# Mutations in a minibinder against a Frankiaceae SCP2 domain-containing protein

The target was an SCP2 domain-containing protein from Frankiaceae, possibly a single domain of it: MSDLAVDSTADPAKLVSGLPAMSEREVSDLLGGPAGDAVLDEVFRQMRDTFRPEQAQEENALVRFVLNGGPGGAVRTYELRVADGVCTLATPPATGTPSESAGEQTLTIITDRVRFVRVVSGQASGAKLFLTRKIKIDGDLKFGGRILSWFEIKKES

The starting binder was: SNNVDLAALSFGERAMYYLSNMVKSAEIFQEYTKGQDVEAMLDVDEDDDELADRVAKRLEELAAGIPAGEELAEVLAEVLAKVEARKQ

Here is the predicted structure of the unmutated complex.
């Protein structure tokens, strides 16, 4: 355990708020350590909480995140599911049941937990990581962009 | 304004902005290259890394609503030339 990189008693929300100021090594140490899963869970809870039901217009969708690079090479999967104007967050088991639903639009993002966190904290270019195959995006990208727009705030220009 | 004041947003809101920008950037790239697998060809050397930086910057600007202009067309032409050369 590295006490230099992680306060083991810290609230996950406080750790998440610090992510944009962390170096790549600090992010790696945090996400590979004992608080890593809790930090990831909190990132996704905060992402879930940005959902704007009025934006989804009764559409249904699943955004799946397959994040490798956990302790011991572990894979942790997150699913943001939009149905009937509600966004729910799930963490299906790695060997568990397929999460597909008939007729549902699905976007799957596959990368390691460190790259993911650096992208969503503004420390790495997601576009560059996509272009260089460090992040794989599976699904219809046009619908994927629209689905993710249900979670973002935009100012009218 | 196309500008979102990122400093005023919560972490979750910024996270979704960056994630949405990434996926929109990928869609724009796919549309400009007509679905060719050019990103697989950009992952092999350091010259590709600098080209990827240039393309990514313009894609991110387009995804954020900043006009793309002639620079994107020039950079994408360079990508397509590299793809064509690798097919030979």
């Amino acid at each position: 355990m590295s006490d230099l990189a992680v306060d083991s008693t810290a609230d996950p929300a406080k750790l998440v708020s610090g992510l944009p100021a962390m170096s790549e090594r600090e992010v790696s140490d945090l996400l590979g350590g004992p608080a890593g899963d809790a930090v990831l869970d909190e990132v996704f809870r905060q992402m879930r909480d940005t959902f704007r039901p009025e934006q989804a217009q009764e559409e249904n969708a699943l955004v799946r995140f397959v994040l490798n690079g956990g302790p011991g090479g572990a894979v942790r999967t997150y699913e943001l599911r939009v149905a009937d104007g509600v966004c729910t967050l799930a963490t299906p088991p790695a060997t568990g049941t397929p999460s597909e639903s008939a007729g549902e639009q699905t976007l799957t993002i596959i990368t390691d937990r460190v790259r993911f966190v650096r992208v969503v904290s503004g420390q790495a270019s997601g576009a560059k990581l996509f272009l260089t195959r460090k992040i794989k995006i599976d699904g219809d990208l046009k619908f994927g962009g629209r689905i993710l727009s249900w979670f973002e705030i935009k100012k009218e220009s | 304004s196309n500008n979102v004041d990122l400093a005023a947003l919560s972490f979750g809101e910024r996270a979704m902005y960056y994630l949405s920008n990434m996926v929109k950037s990928a869609e724009i790239f796919q549309e400009y290259t007509k679905g060719q697998d050019v990103e697989a060809m950009l992952d092999v050397d350091e010259d590709d890394d600098e080209l990827a930086d240039r393309v990514a910057k313009r894609l991110e600007e387009l995804a954020a609503g900043i006009p793309a202009g002639e620079e994107l067309a020039e950079v994408l032409a360079e990508v397509l030339a590299k793809v064509e050369a690798r097919k030979q």

All structures and effects described here came from computational prediction, and none was measured.

Trial 1. Y18R replaced a tyrosine in the binder's second helix that lay against target V120, S121 and G122. Predicted binding was unchanged, and the starting design was retained. The arginine still touched V120 and G122 and formed a hydrogen bond to the V120 backbone, which may have offset the loss of the ring.

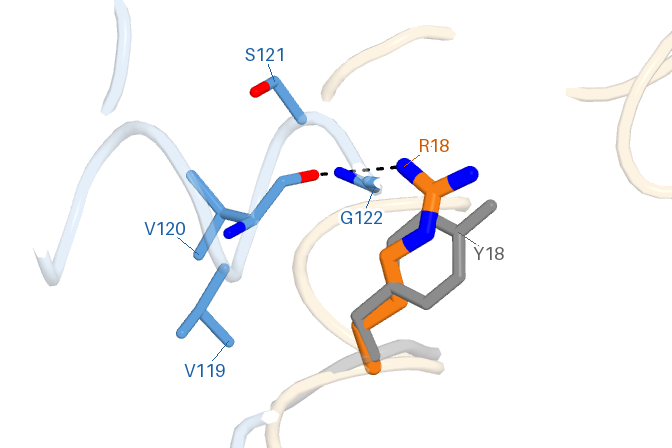
Y18R beside target V120, S121 and G122, with the old side chain in gray, the new one in orange and target residues in blue. Only one of the repeated predictions is pictured each time, with dashes for its possible hydrogen bonds; the description keeps to bonds found in a majority of the models.

Trial 2. A26S added a hydroxyl to a helix 2 alanine that rested on target F130. The variant came out level with the starting design in the prediction. Serine kept the same contact, probably because it was small enough to occupy much the same space.

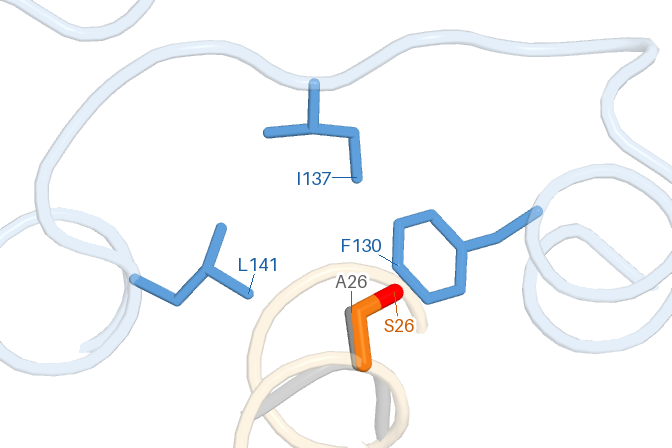
A26S with target F130, I137 and L141.

Trial 3. V4W enlarged a helix 1 residue that only grazed target I153 and K155. Predicted binding stayed about the same. The tryptophan lay along target I153, K154 and K155, and binder A26 gained a contact with target L141. Covering the end of the target chain, which may be mobile, seemed to be worth little.

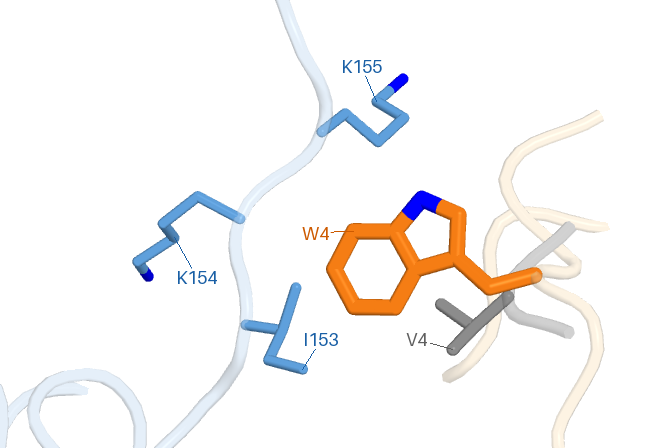
V4W with target I153, K154 and K155.

Trial 4. E27K reversed the charge of a helix 2 glutamate that touched target L141 and K142. The mutation made no real difference to predicted binding. Lysine touched the same pair, suggesting that this contact depended little on charge despite the neighboring target lysine.

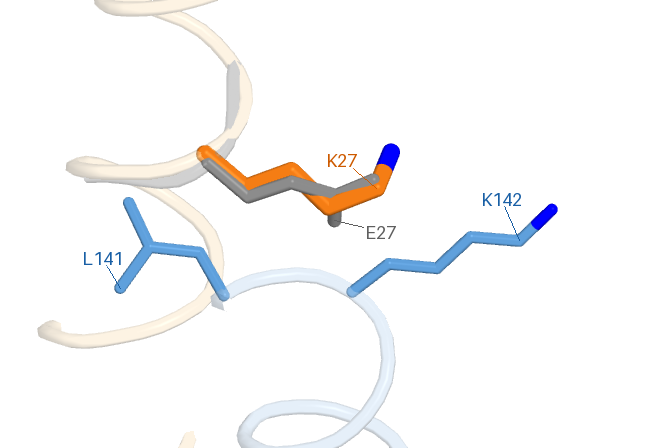
E27K next to target L141 and K142.

Trial 5. L19M changed a helix 2 leucine seated among target M47, F65, F116 and V120. The prediction put it on a par with the starting design. Methionine met F116, V119 and V120 instead, with small shifts in other binder contacts. One flexible hydrophobic side chain could apparently stand in for leucine in this nonpolar pocket.

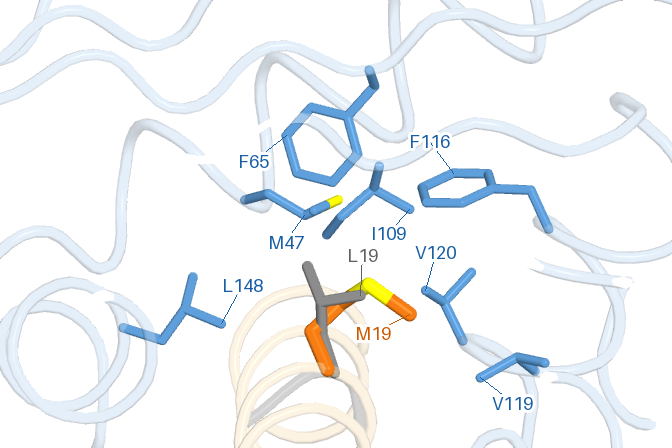
L19M among target M47, F65, F116, V119 and V120.

Trial 6. D49A removed a helix 4 carboxylate that formed a salt bridge with target K128. Predicted binding was unchanged. Alanine hardly reached the lysine, so the bridge appeared dispensable, perhaps because binder D53 still paired with the same residue.

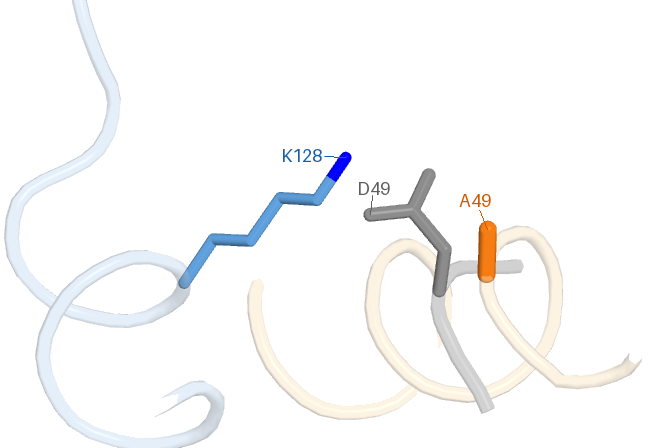
D49A near target K128.

Trial 7. D53S replaced the other helix 4 aspartate salt-bridged to target K128, one that also leaned against its side chain. Predicted binding improved, and this became the best design so far. Serine stayed against K128 and hydrogen-bonded to it, while binder A26 reached target L141, as it had without benefit in trials 3 and 5. With binder D49 already supplying a counter-charge, a small neutral partner may have suited the lysine better than a second acid.

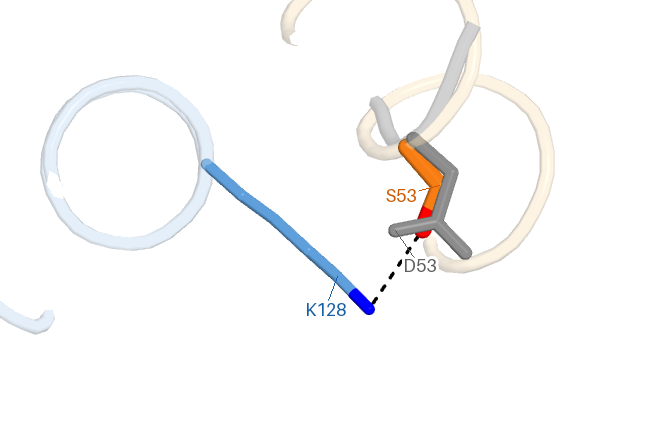
D53S near target K128.

Trial 8. Y18R was made again, now alongside D53S, at the tyrosine that covered target V120, S121 and G122. It came out behind in the prediction and was dropped. Arginine made the same contacts as in trial 1. Elsewhere, binder S20 and V23 gained target L148 and G145, respectively, and binder A26 lost target L141. These shifts did not clearly explain why the outcome differed between backgrounds.

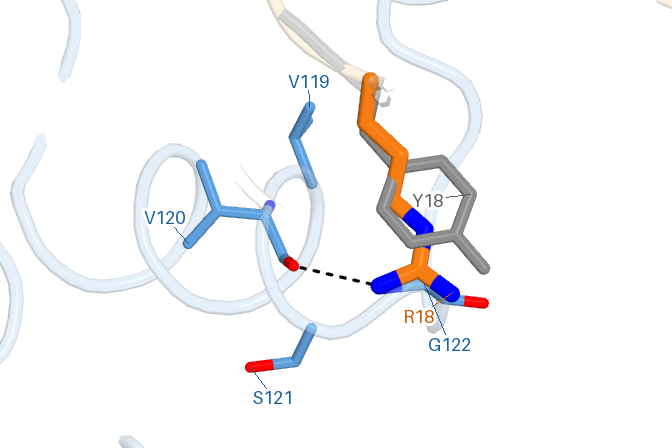
Y18R in the D53S design, with target V120, S121 and G122.

Trial 9. D45L put leucine in place of a helix 3 aspartate that had no consistent contact with the target. Predicted binding was stronger, making D53S/D45L the best design so far. The leucine settled on target L131, already surrounded by binder F29, L42, V55 and L59. Binder E39 also gained a salt bridge to target R133, and binder E46 met target T132 and R133. Extending the hydrophobic cluster probably helped seat helix 3 against the target.

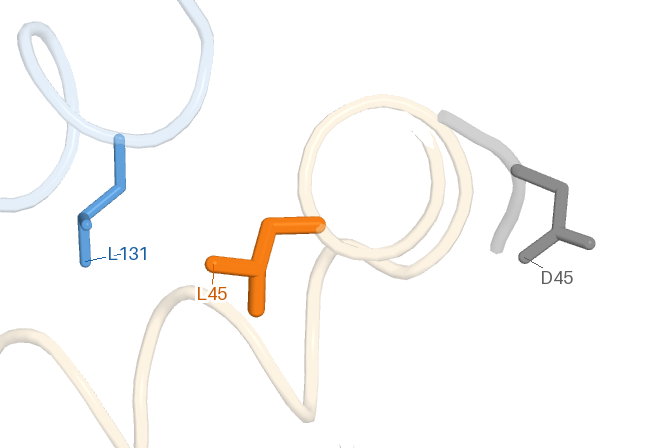
D45L beside target L131, with the earlier binder superimposed on the new pose.

Trial 10. S20N lengthened a helix 2 serine that touched and hydrogen-bonded to target E152. Predicted binding matched that of D53S/D45L. Asparagine kept the E152 bond, added one to the backbone of target G145 and touched target L148. The cost of taking an amide out of water may have canceled the value of the extra contacts.

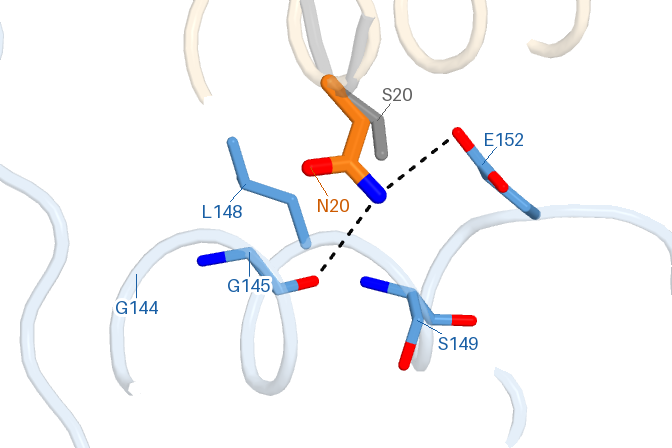
S20N with target G145, L148 and E152.

Trial 11. E27D shortened the helix 2 glutamate lying against target L141 and K142 while preserving its charge. There was no appreciable change in predicted binding. Aspartate reached both residues, so the exact length of the side chain seemed to matter as little as its charge had.

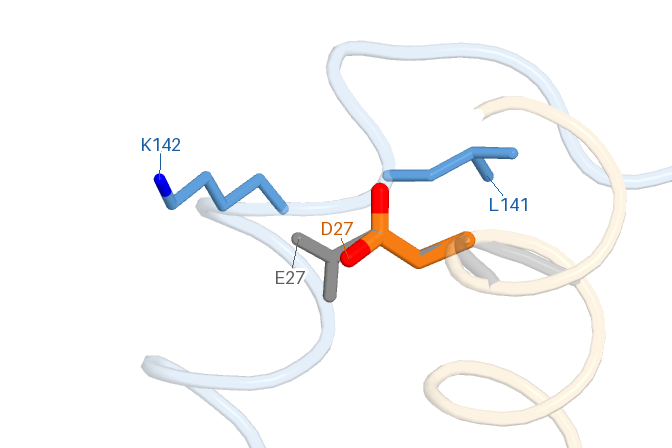
E27D next to target L141 and K142.

Trial 12. E13M replaced a helix 2 glutamate that, in the best design so far, touched target I153 and formed a salt bridge with target R52. The variant was neither ahead nor behind in the prediction. Methionine gave up the bridge and rested on target T50 and I153, plausibly an even trade of charge pairing for packing.

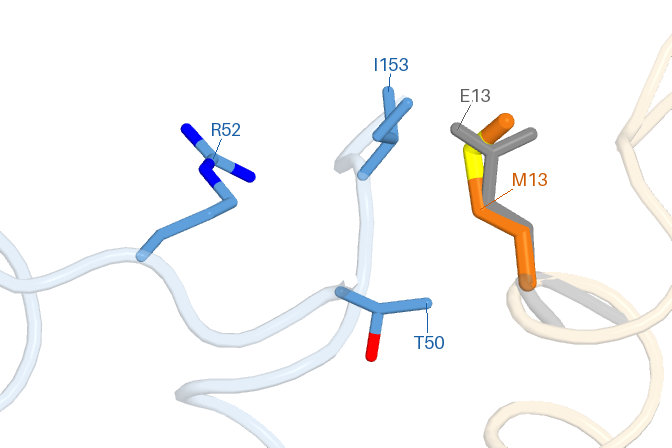
E13M with target T50, R52 and I153.

Trial 13. L42Q introduced an amide where a helix 3 leucine pressed against target L131 and R133. Predicted binding held steady. Glutamine stayed against R133 and hydrogen-bonded to the backbone of target F130 and L131, while binder E39 and E46 lost contacts with R133. The new bonds may have balanced those losses.

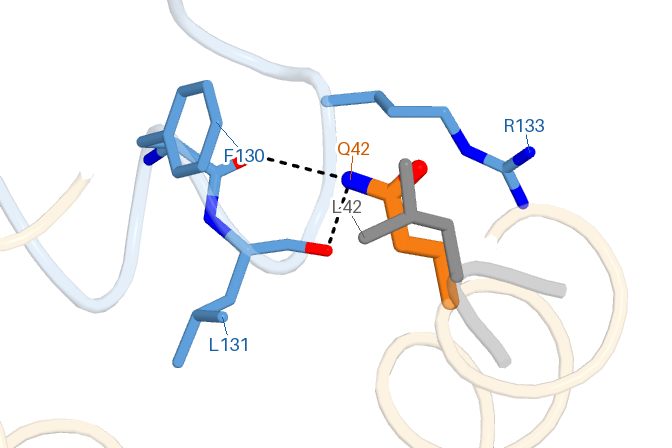
L42Q with target F130, L131 and R133.

Trial 14. L19R placed a positive charge at the helix 2 leucine, which now sat against target F65, I109 and L148. Predicted binding was weaker, and leucine was retained. Arginine lay among target M47, F65, I109 and I147. Despite some added packing elsewhere, binder E13 lost its bridge to target R52 and binder S20 its bond to target E152. Since methionine had been tolerated here, the likely cost was burying an unpaired charge in a hydrophobic pocket.

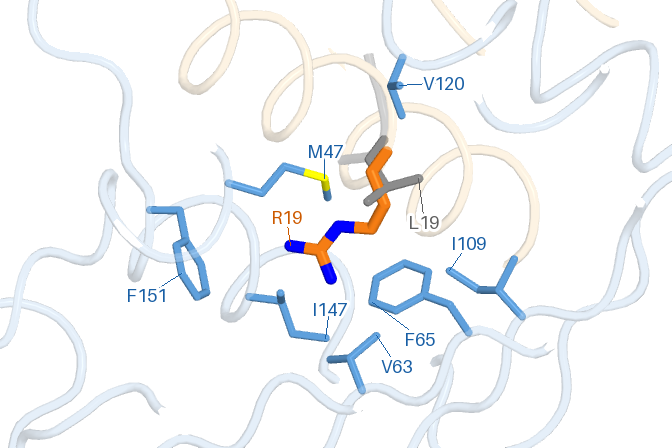
L19R among target M47, F65, I109 and I147.

Trial 15. G12Q added a side chain to a helix 2 glycine that only brushed target Q46, M47 and T50. Predicted binding was unchanged. Glutamine made fuller contact with Q46 and T50, but the salt bridge between binder E13 and target R52 disappeared, possibly leaving no net gain.

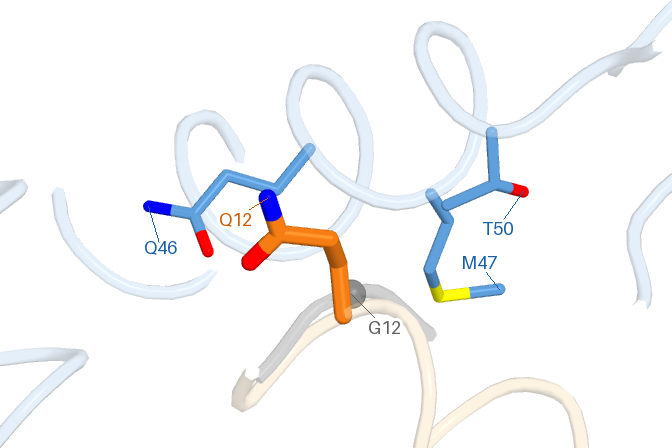
G12Q with target Q46, M47 and T50.

Trial 16. E27M removed the charge from the helix 2 position facing target L141 and K142. In the prediction it tied with the best design so far. Methionine kept both contacts, although binder E13 again lost its bridge to target R52. With acidic, basic and nonpolar residues faring alike, position 27 appeared to have little chemical preference.

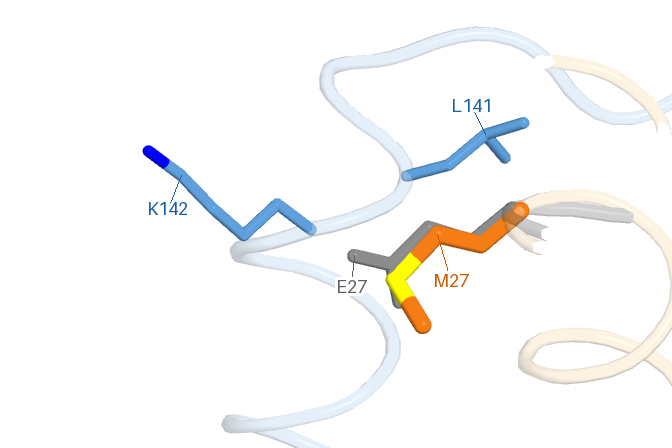
E27M next to target L141 and K142.

Trial 17. F11Q substituted a polar side chain for the helix 2 phenylalanine nestled among target V16, L19, P20, V43 and S121. Predicted binding remained about the same. Glutamine touched only target V16 and S17 and hydrogen-bonded to the S17 backbone. Either that bond compensated, or the ring contributed less than its many neighbors suggested.

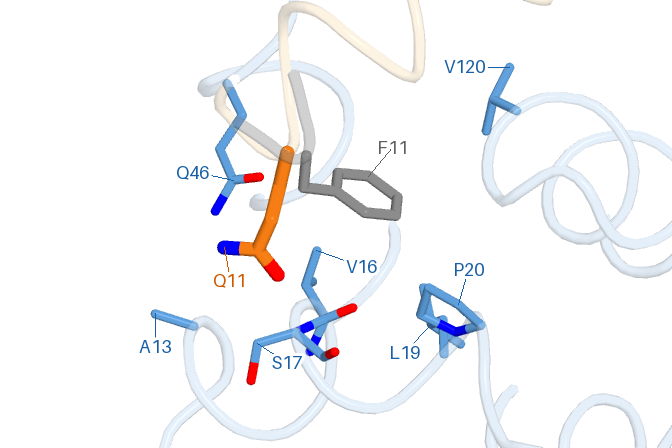
F11Q with target V16, S17, L19 and P20.

Trial 18. F11W enlarged the same binder ring, which lay against target V16, L19, P20, V43 and S121. The mutation left predicted binding unchanged. Tryptophan exchanged P20 for target Q46 and added a hydrogen bond to the V16 backbone. Together with F11Q, this suggested a site able to accommodate quite different side chains.

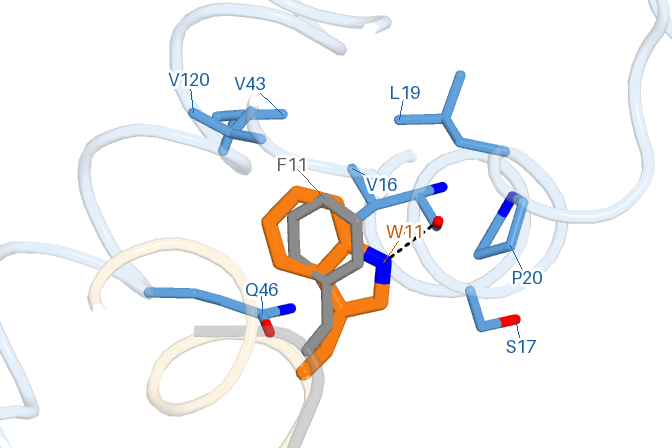
F11W with target V16, L19, V43 and Q46.

The best design overall was D53S/D45L, which came out far ahead of the starting design in the prediction and had a confidently modelled interface.

Its sequence was: SNNVDLAALSFGERAMYYLSNMVKSAEIFQEYTKGQDVEAMLDVLEDDDELASRVAKRLEELAAGIPAGEELAEVLAEVLAKVEARKQ

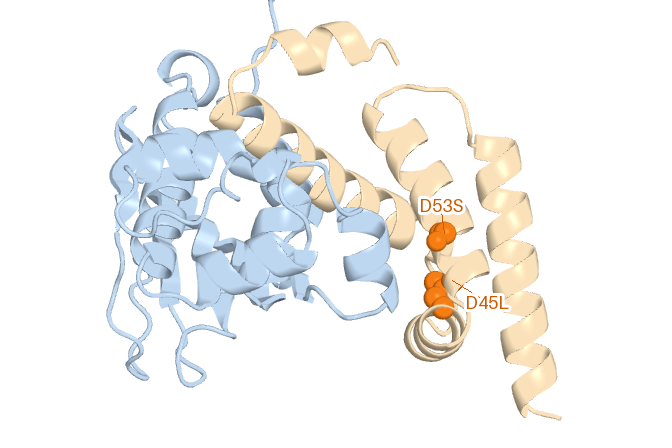
The final complex, with the target in pale blue, the binder in pale orange and the side chains of binder L45 and S53 as orange spheres.

The predictions favored a binder whose second helix laid nonpolar side chains, including M16, L19, M22 and V23, into the target's hydrophobic surface around M47, F65, I109 and L148. Of these binder positions, only 19 was varied, and it accepted leucine or methionine. A second hydrophobic cluster enclosed target L131, where predicted binding improved when leucine at binder position 45 joined F29, L42, V55 and L59. Around these patches, acidic residues in helix 3 paired with target R133, and binder S20 and K24 met target E152. Beside target K128, the predictions preferred a small, neutral hydrogen-bonding residue, serine, to aspartate at binder position 53.

The changes to avoid, according to the predictions, were a buried positive charge at binder position 19 and arginine in place of binder Y18, which was neutral at best. Binder positions 11 and 27 tolerated varied chemistry, and the single substitutions tried at 4, 12, 13, 20, 26, 42 and 49 made little difference. Extra contacts or hydrogen bonds alone were often not enough to strengthen predicted binding.